# Remodelling a minibinder against a pyocin immunity protein

The starting design is an 84-residue minibinder with a helix near its N-terminus, followed by strands and loops. Its target is a pyocin immunity protein from Pseudomonas, and modelling finds no dependable way to seat one on the other. All structures and binding effects described here are inferred by computation, not observed in experiments.

Target sequence: MNQSIIDSWIERLGHPHASLVTLGHLQDIPLEVVFMGQESETATPQPGLELEFSTEPLILKCVHVNVIRTIPQDQPYQGTLPDRLQGLTTRKEVTEKFGLSPMSQPPLRMPTPLGDTGGWDVFAWENSNNVPTFVMFQYNTDLQVCDLAFFTEGI

Starting design: MFSRLQLYDFKQYLKKFVRILEEELKKSGSDATVEAELVVSDEGVFEIIITIYDDEGAIILTFTLDLNDPDVKQSVRVKSAPRR

Co-folded model of the target and the binder:
Amino acid sequence: MNQSIIDSWIERLGHPHASLVTLGHLQDIPLEVVFMGQESETATPQPGLELEFSTEPLILKCVHVNVIRTIPQDQPYQGTLPDRLQGLTTRKEVTEKFGLSPMSQPPLRMPTPLGDTGGWDVFAWENSNNVPTFVMFQYNTDLQVCDLAFFTEGI
Amino acid sequence: MFSRLQLYDFKQYLKKFVRILEEELKKSGSDATVEAELVVSDEGVFEIIITIYDDEGAIILTFTLDLNDPDVKQSVRVKSAPRR
């Protein structure tokens, strides 16, 4: 069983940014703010992997993984996914493995410039650090898994 | 719960849009910056405001996306700014 870097970050959910830097898990570089008025900041430790922190205090609340390029600027994560997610490429395969999601969104057509989406499914995720954790599978218009998000209730 | 999760998914999608727009501005030689803001009115209406600024901080363009209509049609409000 290979422990992925994704699994390592999932175990860090709920940890302060300062602790992650002090322990050497994350470089001490300025975090990014993309949306004004949102109390969150992001770091990108490697292509396709984004960490979202709450503000005051900065606490890791989401680990986002880009699996398939959906815009030209995407650089998909090239590493290993958690074992439970191996071989899951479509919404059908996700449903076959995890069952029906208790919290989901069917495909939704958004106006330009947002475009069409394939919807999403959320499931509980058992986290070894005992922090309540969830996984969201986000789908493109072909119902392929394009992004993953591992998050806590504060999302 | 759905509205919060819908907003998260939408925010991630919108982040990708902002990246596209910034890259296209950079390719055109522009020093313009792009900001996105999620605004929730007192009535619970969700809007995304995207604002493009020139290198001096003046607004070039603003447009708004209305998130509360299930058949959402893009609503764009354009404000002209002095050209550079």

Each step makes replacements in the reference, the best design so far, and is judged against it.

## Step 1: Y8W and K16F

Two residues of the binder's helix become large aromatics. Neither Y8 nor K16 has an identifiable partner, since the reference's placement is uncertain. The variant scores below the reference and is dropped. It cannot be placed reliably either, so contacts offer no explanation.

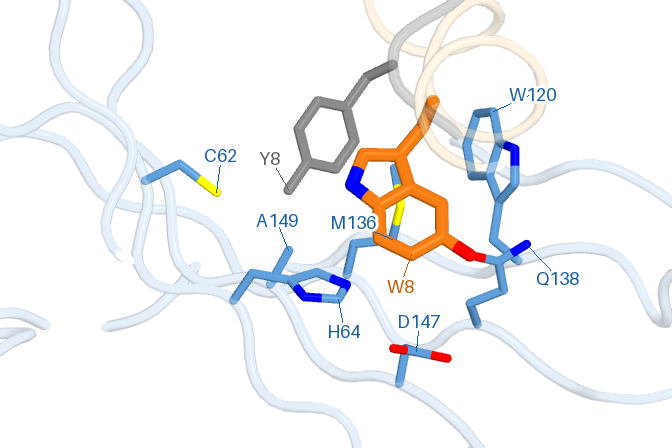
Y8W, with the old side chain in gray, the new one in orange and target residues, including H64, W120 and M136, in blue. Here and below, any dashes link polar atoms that lie close in one sampled model; only those that persist from model to model count as bonds in the text.

## Step 2: D9E

Helix residue D9, which has no assignable contacts, grows by one methylene and keeps its charge. Predicted binding is about the same, and the starting design stays. E9 is modelled against target W120 and hydrogen-bonds to it, but this brings no evident advantage.

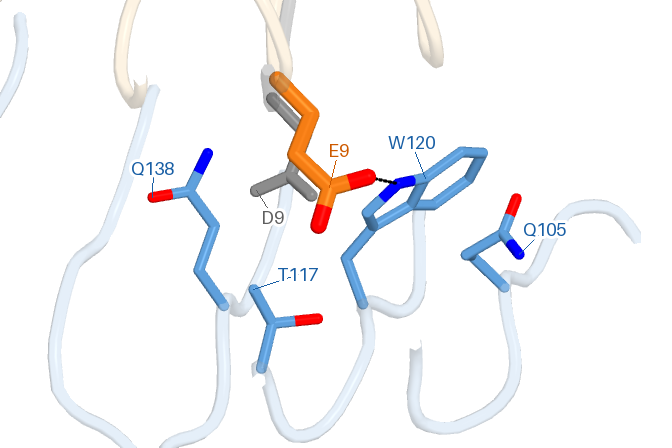
D9E among target Q105, T117, W120 and Q138.

## Step 3: K73R

In the binder's fourth strand, K73, with no known partner, becomes another positively charged residue. The result scores level with the reference and is not kept. How the binder sits remains unresolved.

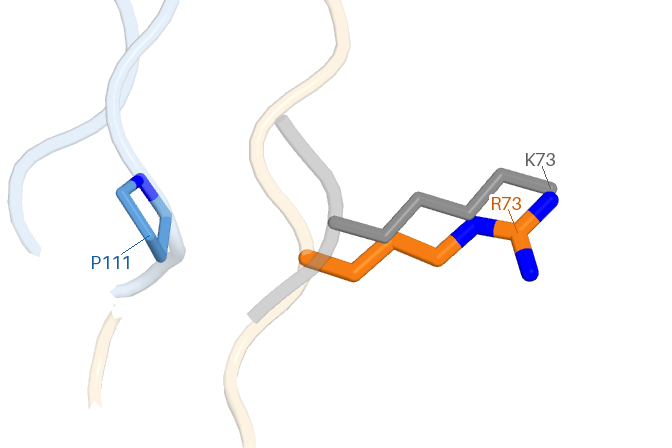
K73R beside target P111.

## Step 4: L38M and L67V

Binder L38, in the first strand, becomes a flexible methionine, and loop residue L67 a smaller valine. Neither leucine has established contacts. The pair leaves predicted binding essentially unchanged, so the reference stands. These conservative hydrophobic exchanges produce no trustworthy docking arrangement.

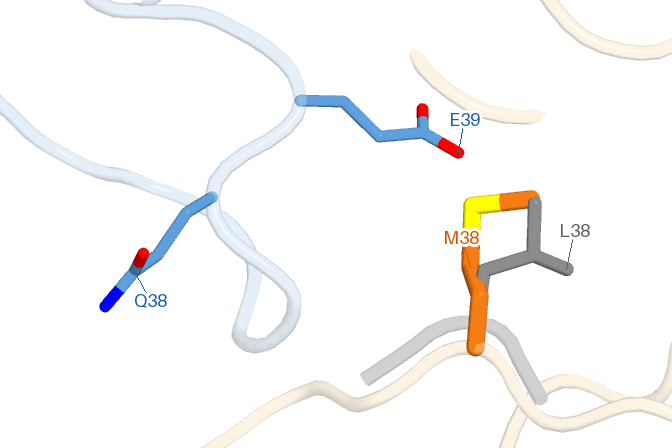
L38M near target Q38 and E39.

## Step 5: F10L and K11G

Neighboring helix residues F10 and K11, both without defined partners, lose an aromatic ring and a whole side chain, respectively. The variant scores about the same and is set aside. Glycine generally destabilizes helices, but with the binder's position still unsettled, this tie says little about either site.

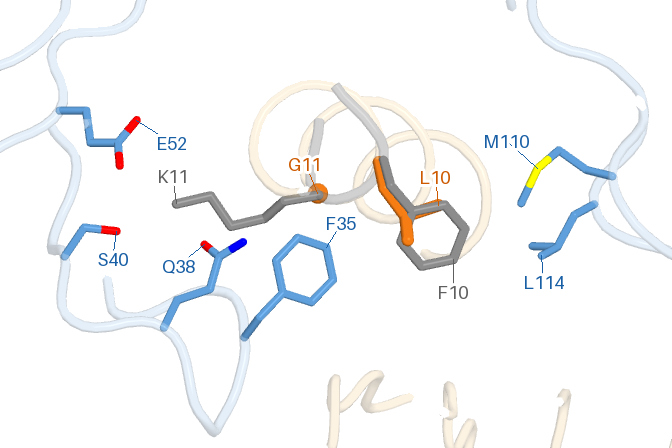
K11G and F10L with target residues including F35, Q38, M110 and L114.

## Step 6: V18L

V18, another helix residue with no assignable contacts, becomes leucine. This design is predicted to bind more tightly and becomes the reference.

The binder now has a defined placement, with its helix lying along the target's strands and reaching the surrounding loops. L18 itself only grazes target F35, so direct contact seems too small to explain the gain. Leucine suits a helix better than β-branched valine does, and it may steady the helix or its packing within the binder.

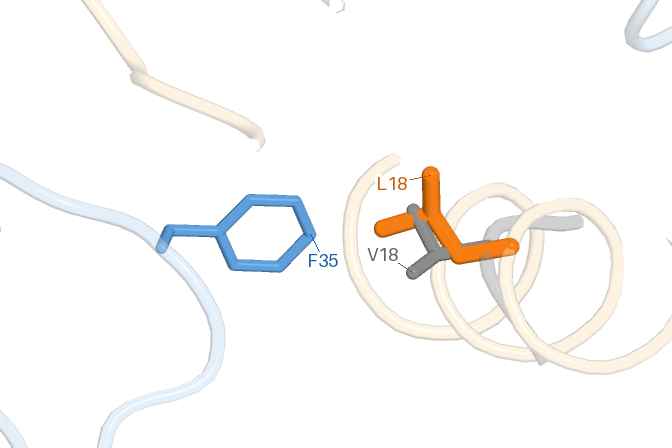
V18L next to target F35.

## Step 7: K11M

Helix residue K11, which rests against target F35 and hydrogen-bonds to target Q38, becomes methionine. The variant scores on a par with the reference, and lysine stays.

M11 keeps the F35 contact without the hydrogen bond. Binder L18 settles against F35 too, while binder F2 leaves target W120 and binder E35 leaves target M36. The bond to Q38 appears dispensable here.

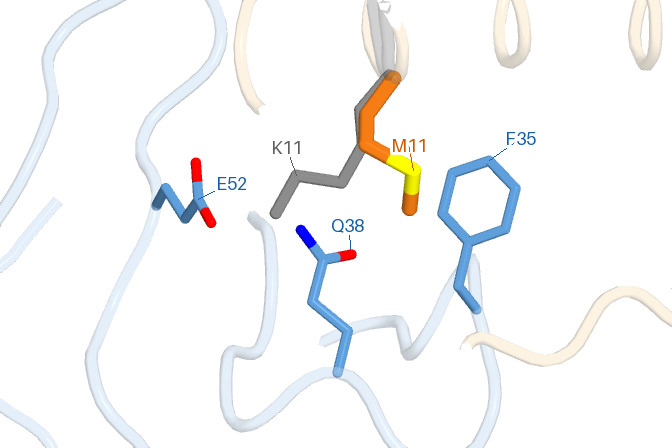
K11M with target F35, Q38 and E52.

## Step 8: E23H

Farther along the helix, E23 touches and hydrogen-bonds to target Q73. Replacing it with histidine makes no appreciable difference to predicted binding, and the reference is unchanged.

H23 still touches Q73 but forms no hydrogen bond, and binder R4 loses its bond to the backbone of target I155. A negative charge at position 23 does not seem essential.

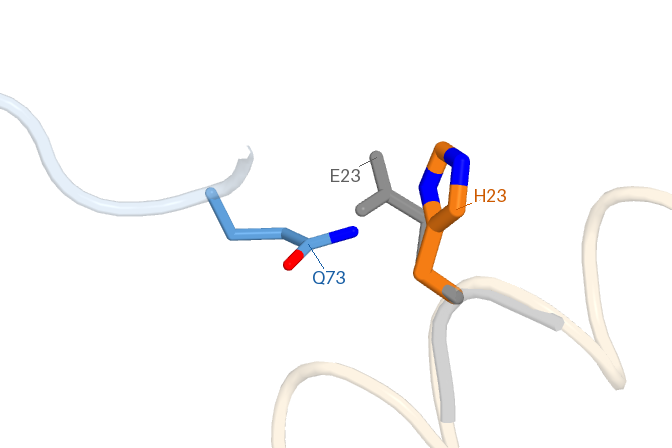
E23H beside target Q73.

## Step 9: E23D and D54S

Binder E23, the partner of target Q73, is shortened to aspartate, while loop residue D54, which has no persistent target contact, becomes serine. The pair scores far above the reference, and both replacements are carried forward.

D23 touches and hydrogen-bonds to Q73 just as glutamate does, and S54 has no lasting partner. The gains appear at the helix's other end, where binder R4 bonds to the backbone of target E153, and both R4 and L5 meet target I155. Binder F10 and E35 lose target M110 and M36, respectively. The helix may be seated better, but local contacts do not explain so large a gain, and neither replacement can be credited alone.

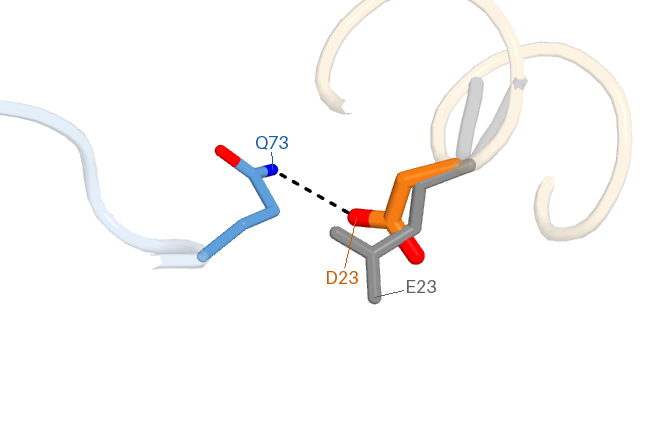
E23D beside target Q73.

## Step 10: F2K and L65Y

F2, at the start of the helix, lies against target M103, S104 and W120 and becomes lysine. L65, in the third strand and without steady target contact, becomes tyrosine. Predicted binding is tighter, making this the new reference.

K2 retains M103 and W120, presumably through its hydrocarbon stem, and hydrogen-bonds to the S104 backbone. Y65 bonds to target Q105 and leans on target L108. Nearby, binder P70 and D71 gain contacts with target R109, and binder F10 regains target M110, although binder V76 leaves target P111. Together the replacements seem to give a broader hold on this target loop, though their shares cannot be separated.

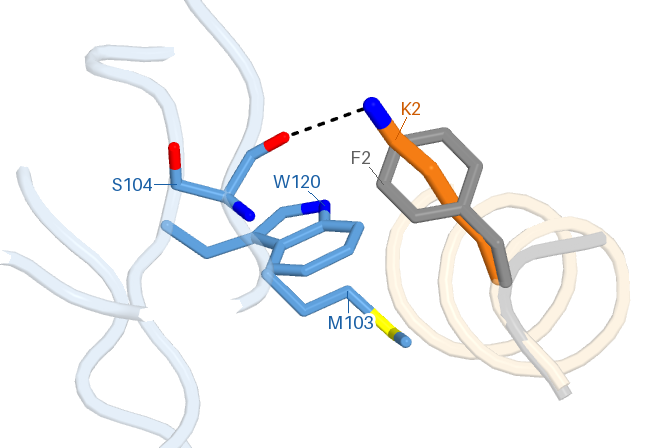
F2K with target M103, S104 and W120.

## Step 11: R4K and L67A

Helix residue R4 hydrogen-bonds to the backbones of target E153 and I155 and rests on I155. It becomes lysine, while L67, a loop residue with no regular target partner, becomes alanine. The variant scores about even with the reference and is not adopted.

K4 only brushes E153 and I155. Binder F10 loses target M110, and binder Y13 its bond to target D116. Arginine's hydrogen bonds may be worth little here, perhaps because water competes for the end of the target chain.

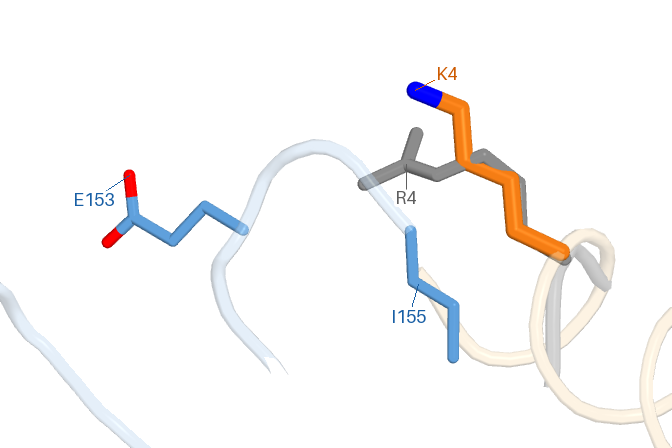
R4K near target E153 and I155.

## Step 12: Q6I and R19D

In the helix, Q6 touches target Q105, and R19 forms a salt bridge with target D74. They become isoleucine and aspartate. The design is predicted to bind more weakly and is discarded.

I6 makes only glancing contact with target Q105 and W120, and D19 touches target Q73 with no bridge to D74. Binder K16 also loses its salt bridge to target D147, and binder Y65 its bond to Q105. Reversing a charge beside acidic target residues is a plausible cost, though Q6I may contribute.

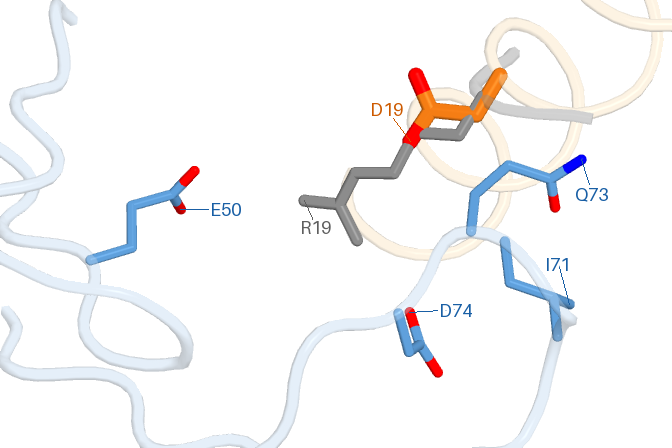
R19D with target E50, I71, Q73 and D74.

## Step 13: F17Y and D71G

Helix residue F17, lying on target P113 and L114, gains a hydroxyl. Binder loop residue D71, salt-bridged to target R109, becomes glycine. Predicted binding holds about steady, and the reference remains.

Y17 keeps both partners, whereas G71 scarcely reaches target L108 and R109. Binder Q6 gains a bond to target Q105, while some packing on target F35 and M110 disappears. The salt bridge looks expendable, unless other changes compensate for it.

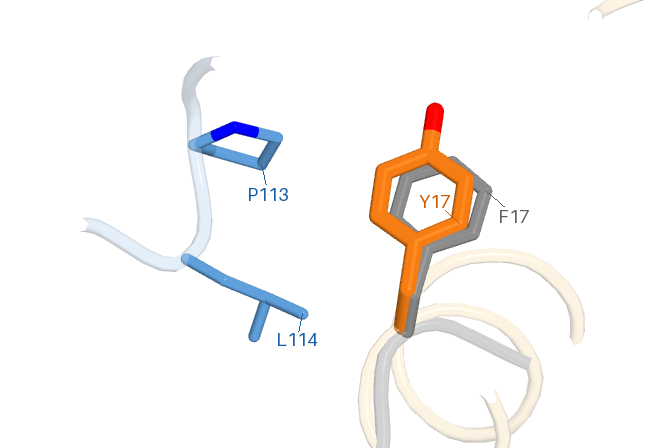
F17Y against target P113 and L114.

## Step 14: K11R and V72A

Binder K11, which contacts target F35 and Q38, becomes arginine. Binder loop residue V72, which bonds backbone to backbone with target R109 and nestles against target M110 and P111, becomes alanine. The pair scores below the reference and is not retained.

R11 touches F35 and Q38 without a hydrogen bond, and A72 has no steady contact. Binder R4 and L5 also lose target I155 and M103, respectively. Since methionine is tolerated at position 11, the loss of valine's grip is the likelier cause, although it is not tested alone.

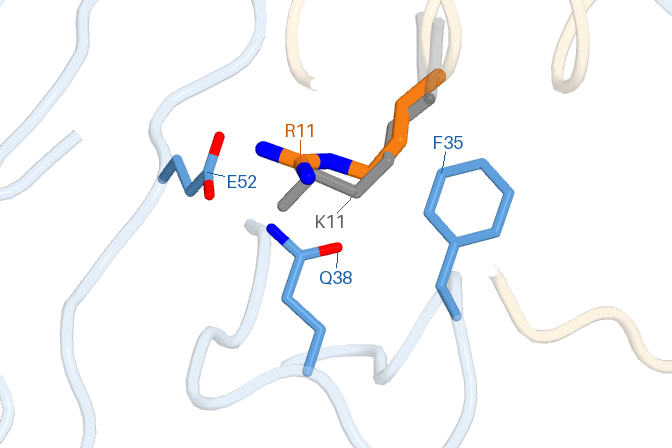
K11R with target F35, Q38 and E52.

## Step 15: R4K and Q74G

Binder R4, bonded to target E153 and I155, again becomes lysine. Q74, which touches target P111 from the fourth strand, becomes glycine. Weaker binding is predicted, so neither is kept.

K4 and G74 barely reach I155 and P111, respectively. Binder Y13 loses its bond to target D116, and binder F17 leaves target L114. R4K is tolerated in step 11, which casts suspicion on glycine loosening the strand, though a combined effect remains possible.

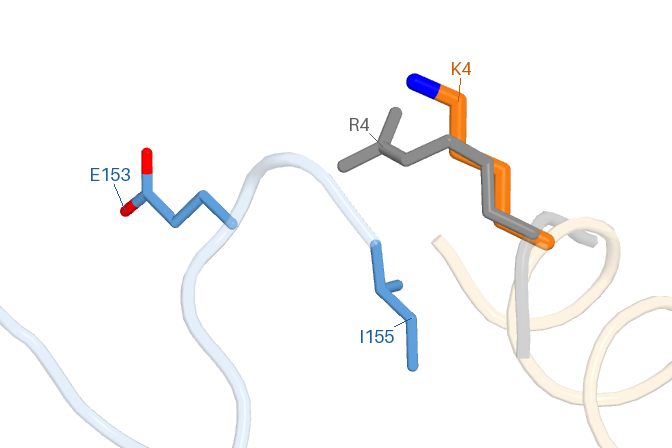
R4K alongside target E153 and I155.

## Step 16: L5W and E37Q

Helix residue L5 sits in a hydrophobic patch formed by target M103, W120, V122, M136, F151 and I155, and becomes tryptophan. E37, touching target M36 from the first strand, becomes glutamine. This variant scores below the reference, which stays in place.

W5 trades I155 for target F134, and Q37 keeps M36. Binder M1 loses F134, binder Y8 loses I155, and binder R4 loses its bond to target E153. The bulky indole may displace its neighbors, but removing the charge at position 37 could also matter.

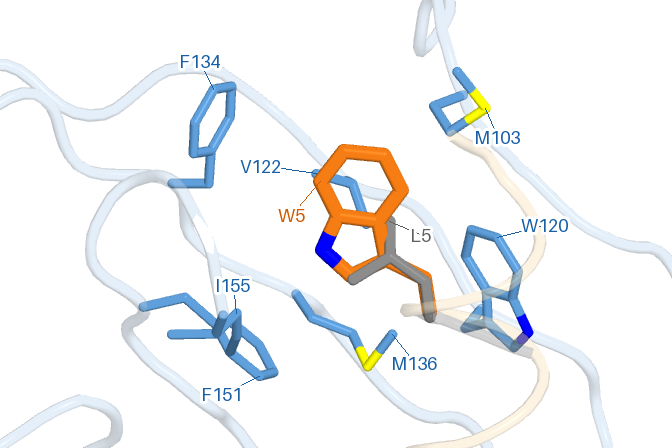
L5W among target M103, W120, V122, F134, M136, F151 and I155.

## Step 17: A36G and T62S

A36, in the binder's first strand, touches target F35 and shares a backbone hydrogen bond with target M36. It becomes glycine, and third-strand T62, with no stable target contact, becomes serine. The design scores much like the reference and is not carried forward.

G36 keeps the backbone bond, which needs no side chain, and S62 remains unengaged. Binder positions 36 and 18 lose their packing on F35, while binder Q6 and K11 gain bonds to target Q105 and S40. The alanine methyl appears optional.

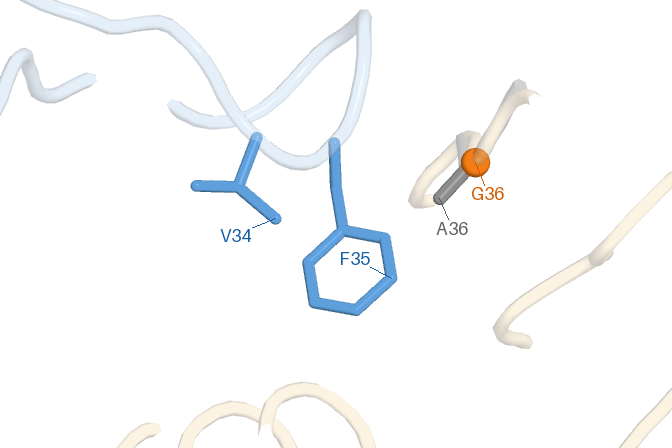
A36G near target V34 and F35.

## Step 18: I20V and A36F

Helix residue I20, resting on target I71, shrinks to valine. Binder A36, which meets target F35 and the backbone of target M36, grows to phenylalanine. The result is predicted to bind far more weakly and is dropped.

Both new residues keep the old partners. However, binder L38 loses its own backbone bond to target M36, and binder R4 detaches from target I155. A large ring where alanine or glycine fits may pry the strand away from the target, although a contribution from I20V cannot be excluded.

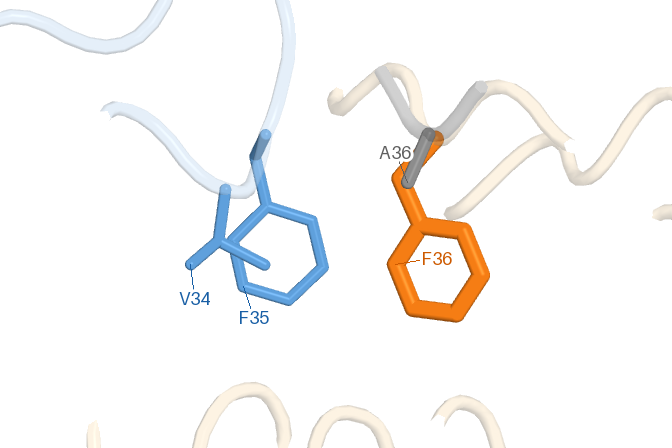
A36F near target V34 and F35.

## Step 19: L5F and L14S

Binder L5, in the hydrophobic patch around target W120, becomes phenylalanine. L14, touching target F35 from the helix, becomes serine. Predicted binding is little changed, and the reference is retained.

F5 reaches the same target residues as W5 in step 16, and S14 still touches F35. Binder M1 and Y8 again lose target F134 and I155, so those losses alone probably do not explain that earlier result. The patch seems able to accept a ring smaller than indole, with no evident benefit.

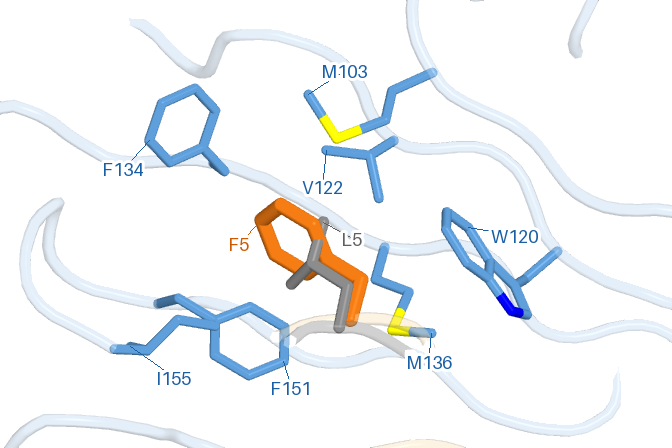
L5F among target M103, W120, V122, F134, M136, F151 and I155.

## The resulting design

The best design comes from step 10 and carries F2K, V18L, E23D, D54S and L65Y. It scores far above the starting design, and its interface is modelled with confidence.

Final design: MKSRLQLYDFKQYLKKFLRILEDELKKSGSDATVEAELVVSDEGVFEIIITIYSDEGAIILTFTYDLNDPDVKQSVRVKSAPRR

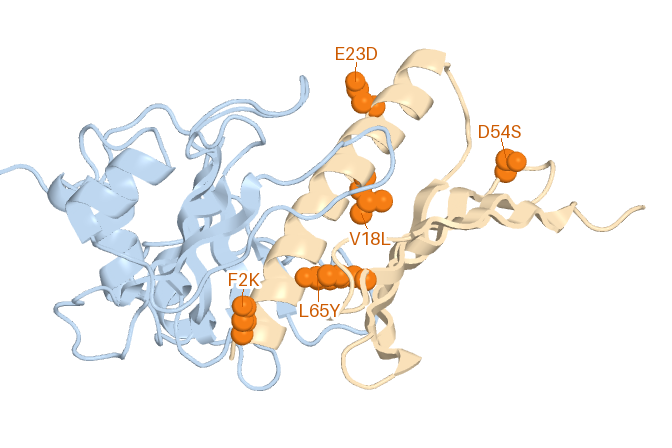
The whole final complex, with the target in pale blue, the binder in pale orange and side chains that differ from the start as orange spheres.

## What this target wants from a binder

The predictions favor a helix that matches hydrophobic and acidic patches in turn. Binder L5 and Y8 supply a medium-sized hydrophobe and an aromatic around target M136, while binder Y13 and F17 lay rings against target L114. Binder K11, L14 and L18 gather around target F35. Positive side chains at binder positions 15, 16 and 19 pair with target E50, D74 and D147.

Outside the helix, the models favor backbone hydrogen bonds from binder positions 36 and 38 to target M36, and from 70 and 72 to target R109, with a small residue at 36 and valine at 72. Leucine at 18 is the only replacement predicted to help by itself. Binder D23 with S54, and K2 with Y65, are supported as pairs.

The predictions argue against bulk at binder position 36, tryptophan at 5, an acid at 19, and cutting back the side chains at 72 or 74. Each of these cautions is an inference from paired replacements.